# Mutations in a minibinder directed at a Carnobacterium WxL domain-containing protein

The target was a WxL domain-containing protein from Carnobacterium, possibly represented here by a single domain.

Target sequence: MKNWKLSLVGLASISGFLLSGVEVEAATTATLNGSGEISYLENTTHPPLVDPENPGEPGGEIVTVPPKEGTAGPLSIDYVSDFQFDTQLISGNDERYYSKLTTIADKDGSNQREVPNFIQITDNRGNNMGWSLSVRQNGQLTSQTTNAELTGAAITIHNLTSDAKNNDGSNGPVLASSAMNNQFTLNPNGAVTPLLVASENQGFGTWVTLFGERDNPLIPADTAIELTVPGSAKKEKAHYTTELSWILSDEPSN

Starting binder, 63 residues: GIHKFVLVTLFDAEGRELNRIRKHKAPDEPDDEEEDLKFARAVASNFPPELVARIVIERITYD

Modelled complex:
């Protein structure tokens, strides 16, 4: 940037014979006042998705593969990854399985790649009153063939890390008390339980929350979403599913 | 591409994690301990000070 700007110097001092190199800008004798104005309205459209690993990157809008539509603004769930535990062999042992990562591409469909599972939330209400994100598991994992439950199966989330697109990056959501120690086990009984909370003056703008990070052994993405299944659970050769409801409230609730 | 960031983790007196937030840095940005400490204090201000017992700051780079 530059420079000092010399607006004016008036000297009454005796050292005047050394004034070489000093420029004095003539003062204006007229002043005309003007003004500038701007107003804002809330934005009810769907915010674009950003690369969750680099959310501030200009021109870095992405699509998920497959696409998944979020809710509309001005306070919106823009995206939440589905959890996919892939195909497993039937086992009589207690087992732990981990969700696959999320696949994204650039908006034109090129550069398809894996990223951590993630949440994107945007708060463009302009009131800075915060929000909370809760989740409900609508029943146990259930065979799509027979409706038998995968009894005792539990999904646990670890390694949540928040990152801002558009602000200074410090006033993000915090872990809800039910997710303290960055460990959150879903209850298949349908209880609505807070996961992330943004209090007053927190969580405005666009925030991404990663379920772990790629290539970070302290908070790995590839073990961030865990399914435990007891060895005693009866298992069928079947595709098992459950439904998650993600619920965004306009009032913080821990 | 190269991803460079500062990761801040807050813990309570029982050692339980309260929050984890990161800030992205340009790949050629020099390390600046004073700037990182300022960011960490701002993250900690999301909680009443009596709840935060430990702050961990880490510089992470991956490709």
């Amino acid at each position: 940037m530059k420079n000092w700007k010399l607006s004016l110097v008036g000297l009454a001092s005796i050292s005047g014979f050394l004034l070489s190199g000093v420029e004095v800008e003539a003062a204006t004798t007229a002043t005309l006042n003007g003004s500038g104005e701007i107003s804002y309205l809330e934005n009810t459209t769907h915010p674009p998705l950003v690369d969750p690993e680099n959310p501030g990157e200009p021109g870095g809008e992405i699509v998920t593969v497959p696409p998944k539509e979020g809710t509309a603004g001005p306070l919106s769930i823009d995206y939440v990854s589905d959890f996919q535990f892939d195909t497993q062999l039937i086992s009589g042992n207690d087992e732990r399985y981990y969700s696959k990562l999320t696949t994204i591409a650039d908006k034109d469909g090129s550069n398809q790649r894996e990223v951590p599972n993630f949440i994107q939330i945007t708060d463009n209400r302009g009131n800075n009153m915060g929000w909370s994100l809760s989740v409900r598991q609508n029943g146990q994992l259930t065979s799509q063939t027979t409706n038998a439950e995968l009894t005792g199966a539990a999904i646990t989330i670890h390694n949540l890390t928040s990152d801002a697109k558009n602000n200074d990056g410090s006033n993000g959501p915090v872990l809800a008390s039910s997710a303290m120690n960055n460990q959150f086990t879903l209850n298949p009984n349908g209880a609505v339980t807070p996961l992330l909370v943004a209090s007053e003056n927190q969580g405005f703008g666009t925030w991404v929350t990663l379920f772990g990070e790629r290539d970070n052994p302290l908070i790995p993405a590839d073990t961030a979403i865990e399914l435990t299944v007891p060895g005693s659970a009866k298992k069928e050769k079947a595709h098992y599913t459950t439904e998650l409801s993600w619920i965004l409230s306009d009032e913080p609730s821990n | 591409g190269i991803h460079k960031f500062v990761l801040v983790t807050l813990f309570d007196a029982e050692g339980r994690e309260l929050n984890r937030i990161r800030k992205h840095k340009a790949p050629d940005e020099p390390d600046d301990e004073e700037e990182d400490l300022k960011f960490a204090r701002a993250v900690a201000s999301n909680f009443p000070p009596e709840l935060v017992a430990r702050i961990v700051i880490e510089r992470i780079t991956y490709d």

The site centred on a target strand containing Thr161, Ser162 and Asp163, flanked by loops carrying Glu53, Asn54, Ser170, Val174, Asn181 and Glu213. The binder's second strand paired with the Ser162 backbone, and its helix rested against the Ser170 loop.

All structures and outcomes were computed, and none was tested experimentally. A script chose the mutations, applying each set to the running best.

## Trial 1: L18F+R22S+F39S

L18F+R22S+F39S gave a large predicted loss, and the variant could not be placed reliably. Binder Arg22, in the second strand, had formed salt bridges with target Asp163 and Glu213, while helix residue Phe39 had covered target Gly169 and Ser170. Serine offers neither the charge nor the bulk, a likelier cause than the change at Leu18, which had only grazed the target.

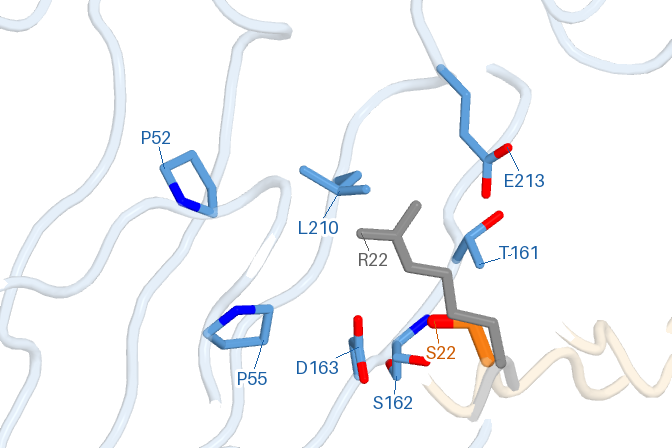
R22S, overlaid on the earlier pose near target Asp163 and Glu213, with the old side chain gray, the new one orange and target residues blue. Only one of the repeated predictions is pictured each time, with dashes for its possible hydrogen bonds; the text follows the consensus of the predictions, so the two can differ.

## Trial 2: G1R+F5Y

G1R+F5Y was predicted to be beneficial and became the running best. Binder Arg1 formed a salt bridge with target Glu57, where glycine had made no lasting contact. In the first strand, Tyr5 kept phenylalanine's packing against target Glu213 and added a hydrogen bond to it. Both changes plausibly suited these acidic loops, but their contributions were not separated.

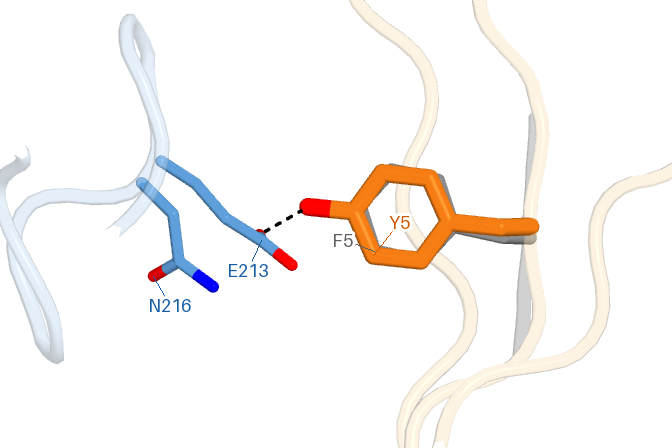
F5Y beside target Glu213 and Asn216.

## Trial 3: R16K+E17V

R16K+E17V ranked lower than the running best. At binder loop position 16, lysine kept arginine's contact with target Asn181 but not with Met180. Glu17 had hydrogen-bonded to target Asn181 and Asn182, whereas valine merely lay against Asn182. The loop's lost polar attachment may explain the decline.

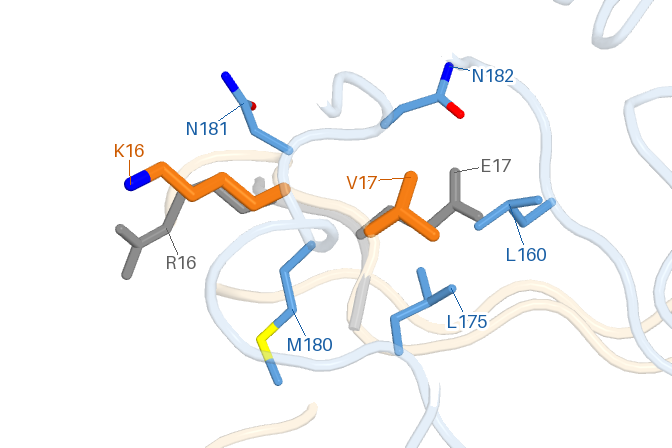
E17V and R16K near target Met180, Asn181 and Asn182.

## Trial 4: R16K+E17V+H24S

R16K+E17V+H24S was expected to enhance affinity, and all three mutations were carried forward. Only H24S distinguished it from the previous trial, so that change accounted for the reversal.

In the binder's second strand, His24 had lain against target Pro55 and Gly56 and hydrogen-bonded to Gly56, Asp163 and Ala164. Ser24 engaged Asp163 through both side chain and backbone. Its smaller size may have let the strand settle, since binder Arg22 gained a backbone hydrogen bond to target Asn167 and Val17 now paired with the Asn181 backbone. Binder Tyr5 shifted its hydrogen bond from target Glu213 to Asn216.

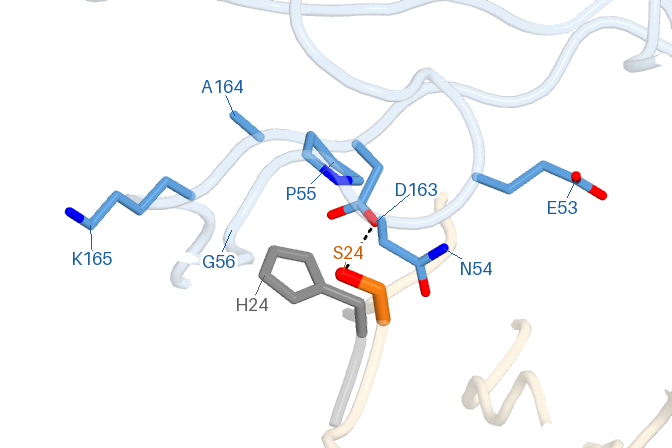
H24S among target Pro55, Gly56, Asp163 and Ala164.

## Trial 5: Y5F+N46L

Y5F+N46L was predicted to be strongly deleterious. Binder Phe5 still touched target Glu213 but lacked the hydroxyl that had bonded to Asn216. On the helix, Asn46 had hydrogen-bonded to target Gln202 and the Ser170 backbone, and leucine touched both without bonding. Hydrophobic contact apparently could not replace these polar interactions.

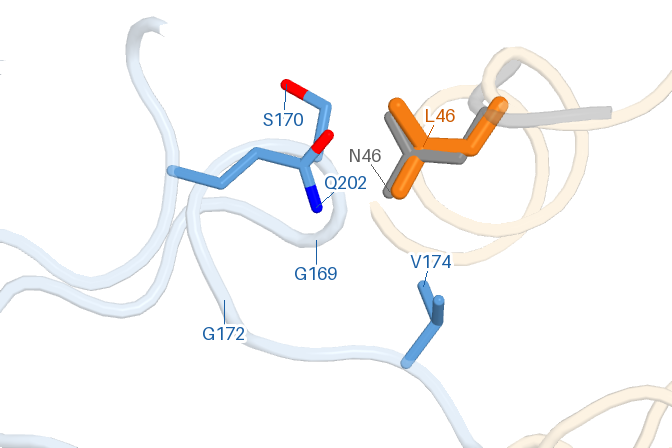
N46L beside target Ser170 and Gln202.

## Trial 6: S24I+F39M

With S24I+F39M, predicted binding fell steeply and no dependable pose emerged. Isoleucine removed the binder hydroxyl that had engaged target Asp163, while flexible methionine replaced the ring lying along target Asn167, Asp168 and Gly169. Either could have unseated the binder.

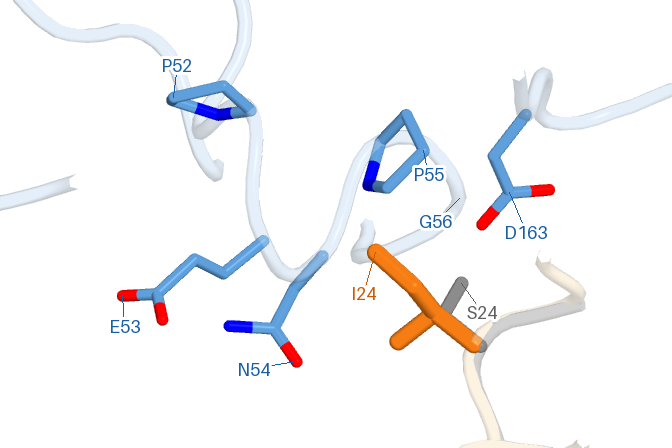
S24I, superimposed on the earlier pose, near target Pro55 and Asp163.

## Trial 7: Y5F+I55V+E58Q

Y5F+I55V+E58Q produced a predicted loss. Binder position 5 again lost its hydrogen bond to target Asn216. The third-strand changes looked peripheral: position 55 had no persistent target contact, and position 58 only brushed target Leu218, before and after. The missing hydroxyl was the likeliest cause, and the steeper decline in trial 5 suggested an additional cost from N46L.

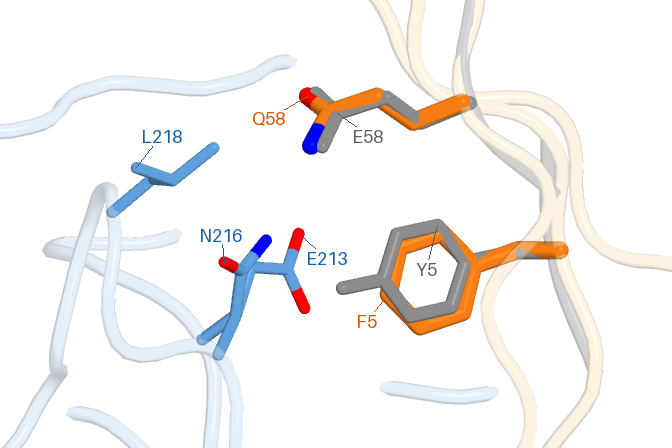
Y5F and E58Q with target Glu213, Asn216 and Leu218.

## Trial 8: H3F+L7A+K16D

H3F+L7A+K16D was expected to reduce affinity. In the binder's first strand, His3 had hydrogen-bonded to target Asn54 and Arg214, whereas phenylalanine only rested against Glu53 and Asn54. Ala7 no longer reached target Thr161 and Ile219, which leucine had contacted. Asp16 still touched Asn181 despite its reversed charge, making the strand changes the more probable causes.

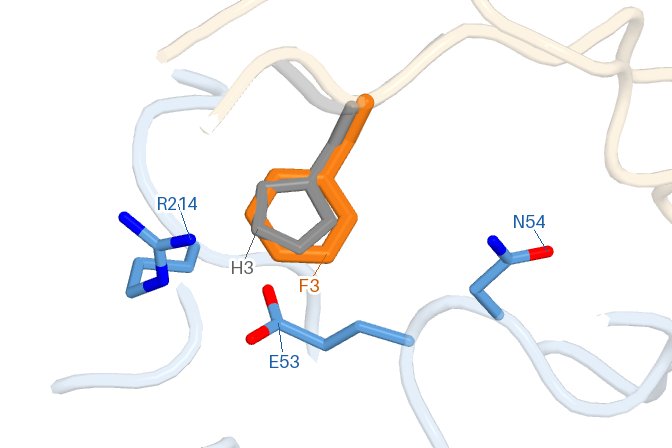
H3F near target Glu53, Asn54 and Arg214.

## Trial 9: R22G+A42H

R22G+A42H ranked far lower, and its binding mode was unresolved. Glycine removed the binder side chain that had bridged target Asp163 and Glu213 and contacted Glu53 and Leu210, and it may also have loosened the strand. On the helix, histidine may have been too large where Ala42 had met target Gly169.

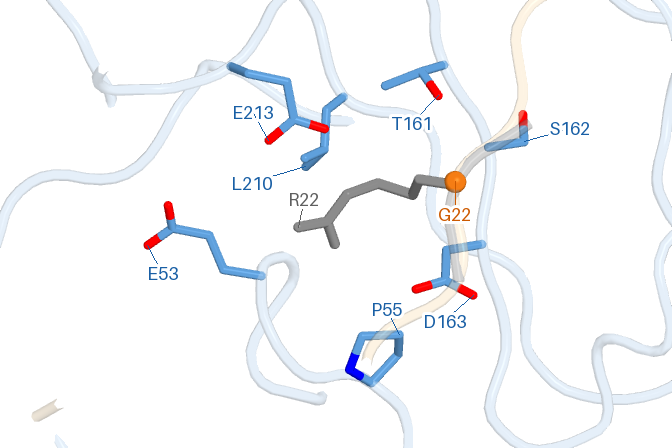
R22G, placed on the earlier pose, facing target Asp163, Leu210 and Glu213.

## Trial 10: R22K+F47H

A large predicted loss followed R22K+F47H. Binder Lys22 retained the backbone pairing with target Ser162 and the salt bridge to Glu213, but lost the Asp163 bridge and the hydrogen bond to the Glu53 backbone. A single amine probably could not serve as many partners as arginine's broad guanidinium group. Binder His47 touched target Val174 as phenylalanine had, though its polarity may have suited that hydrophobic neighbour less well.

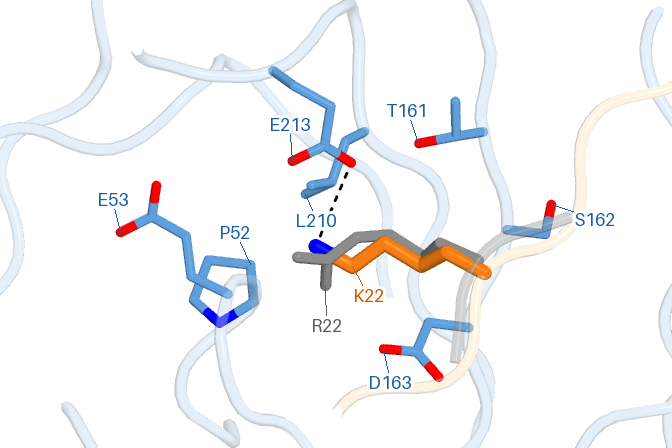
R22K with target Glu53, Ser162, Asp163 and Glu213.

## Trial 11: R20Q+N46K+E58Q

R20Q+N46K+E58Q was expected to reduce affinity substantially. Binder Gln20 preserved arginine's contacts with target Thr161, Ser162, Asn182 and Ile219, and Gln58 stayed marginal. The longer Lys46 bonded to target Asn171 instead of Ser170 and Gln202. This was the clearest change at the mutated positions, although losing the charge at position 20 may also have mattered.

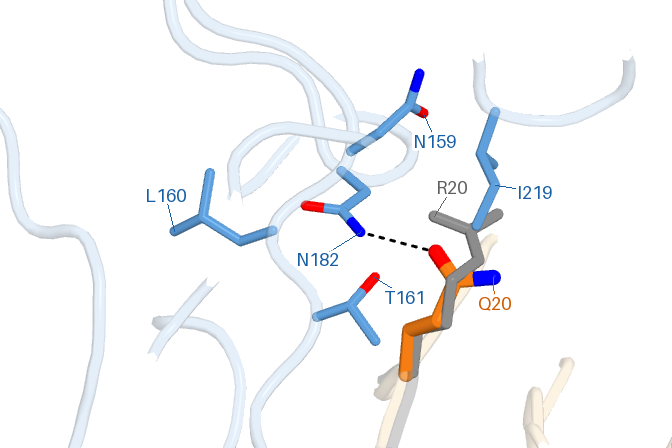
R20Q near target Thr161, Asn182 and Ile219.

## Trial 12: K16A+R22K+E58K

K16A+R22K+E58K ranked well below the running best. Binder Ala16 still touched target Asn181, and Lys58 now lay against Leu218. Lys22 kept the Ser162 backbone pairing but formed neither of arginine's salt bridges. Together with trial 10, this suggested that positive charge alone was insufficient there.

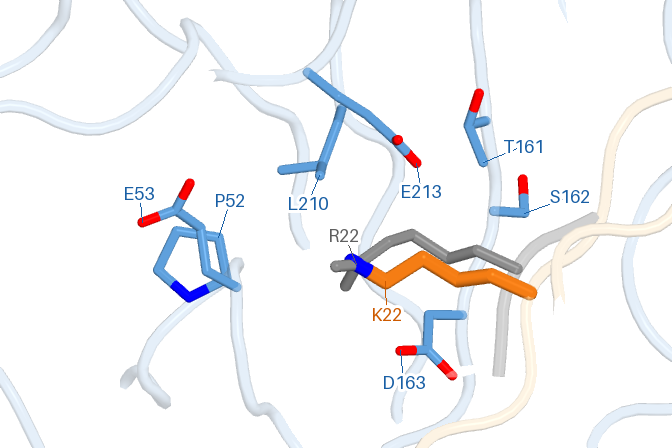
R22K amid target Thr161, Ser162, Asp163 and Glu213.

## Trial 13: R1A+V17M

For R1A+V17M, the predicted loss was large. In the running best, binder Arg1 no longer bridged to target Glu57 and sat near the like-charged Arg113, so the contacts suggested no cost for its removal. Met17 touched target Asn182 but gave up valine's backbone pairing with Asn181. Valine's branched side chain may have favored the extended conformation needed for that pairing.

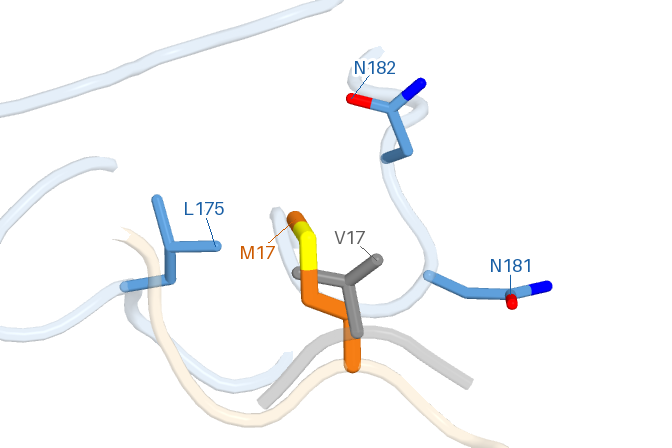
V17M beside target Leu175, Asn181 and Asn182.

## Trial 14: K23Y+N46K

K23Y+N46K was predicted to be highly deleterious. In the binder's second strand, Lys23 had hydrogen-bonded to the target Asn167 backbone, whereas tyrosine only skimmed Asp163 and Asn167. Lys46 lay against target Ser170 and Gln202 without asparagine's hydrogen bonds. Both positions thus lost polar contacts, and either could have driven the result.

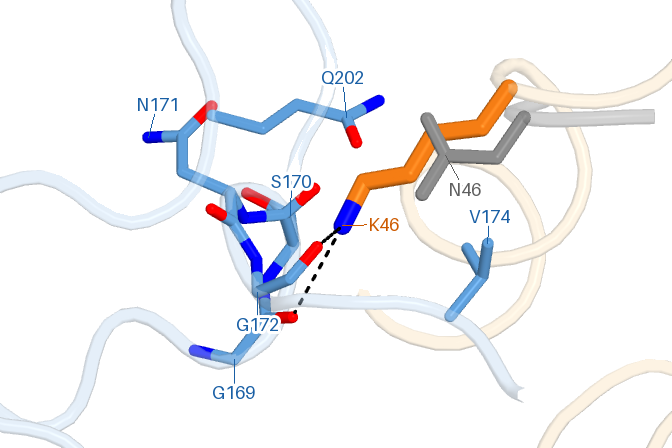
N46K near target Ser170, Asn171 and Gln202.

## Trial 15: R22N+Y62F

R22N+Y62F brought a severe predicted loss and left the binder's position uncertain. Short, neutral asparagine could not reproduce Arg22's salt bridges to target Asp163 and Glu213. In the binder's third strand, phenylalanine removed the Tyr62 hydroxyl that had bonded to target Glu53. The outcome matched the other Arg22 replacements, although Y62F may have contributed.

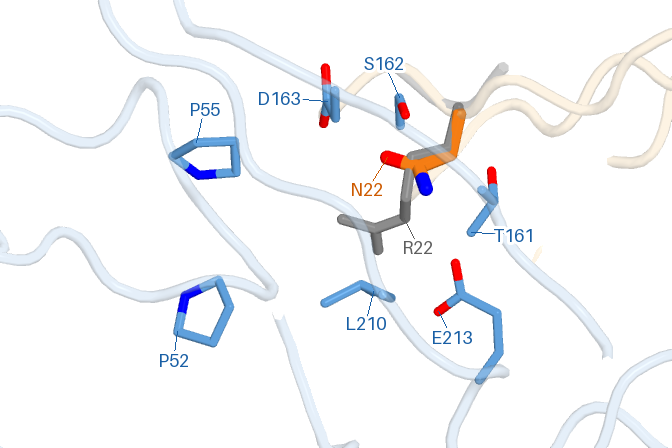
R22N, mapped onto the earlier pose, near target Ser162, Asp163 and Glu213.

## The final design and what the predictions favor

The best design came from trial 4 and carried G1R+F5Y+R16K+E17V+H24S. It ranked far higher than the start, with a confidently predicted interface.

Final binder sequence: RIHKYVLVTLFDAEGKVLNRIRKSKAPDEPDDEEEDLKFARAVASNFPPELVARIVIERITYD

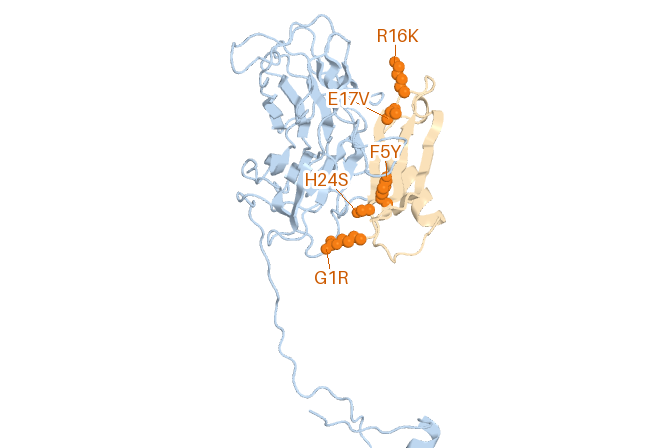
The final complex, with the target pale blue, the binder pale orange and side chains differing from the start as orange spheres.

The predictions favored a binder strand paired with target Ser162 through the backbones of positions 20 and 22. Arginine at 22 bridged target Asp163 and Glu213, and a small hydroxyl-bearing residue at 24 also engaged Asp163. Around this core, they favored side chains able to hydrogen-bond to the target's loops: Asn46 to Ser170 and Gln202, Tyr5 to Asn216, and more tentatively His3, Lys23 and Tyr62.

Nonpolar support came from binder Leu7 against target Thr161 and Ile219, Phe39 and Ala42 against Gly169, and Phe47 against Val174. Val17 paired with the target Asn181 backbone when Ser24 accompanied it.

The predictions argued against replacing Arg22 or Asn46, even with lysine, against trading hydrogen-bonding side chains for hydrophobic ones at positions 3, 5, 24 and 46, and against removing the Phe39 ring. Because these mutations were all tried in combination, the strongest evidence was the repeated large predicted loss whenever Arg22 or Asn46 changed.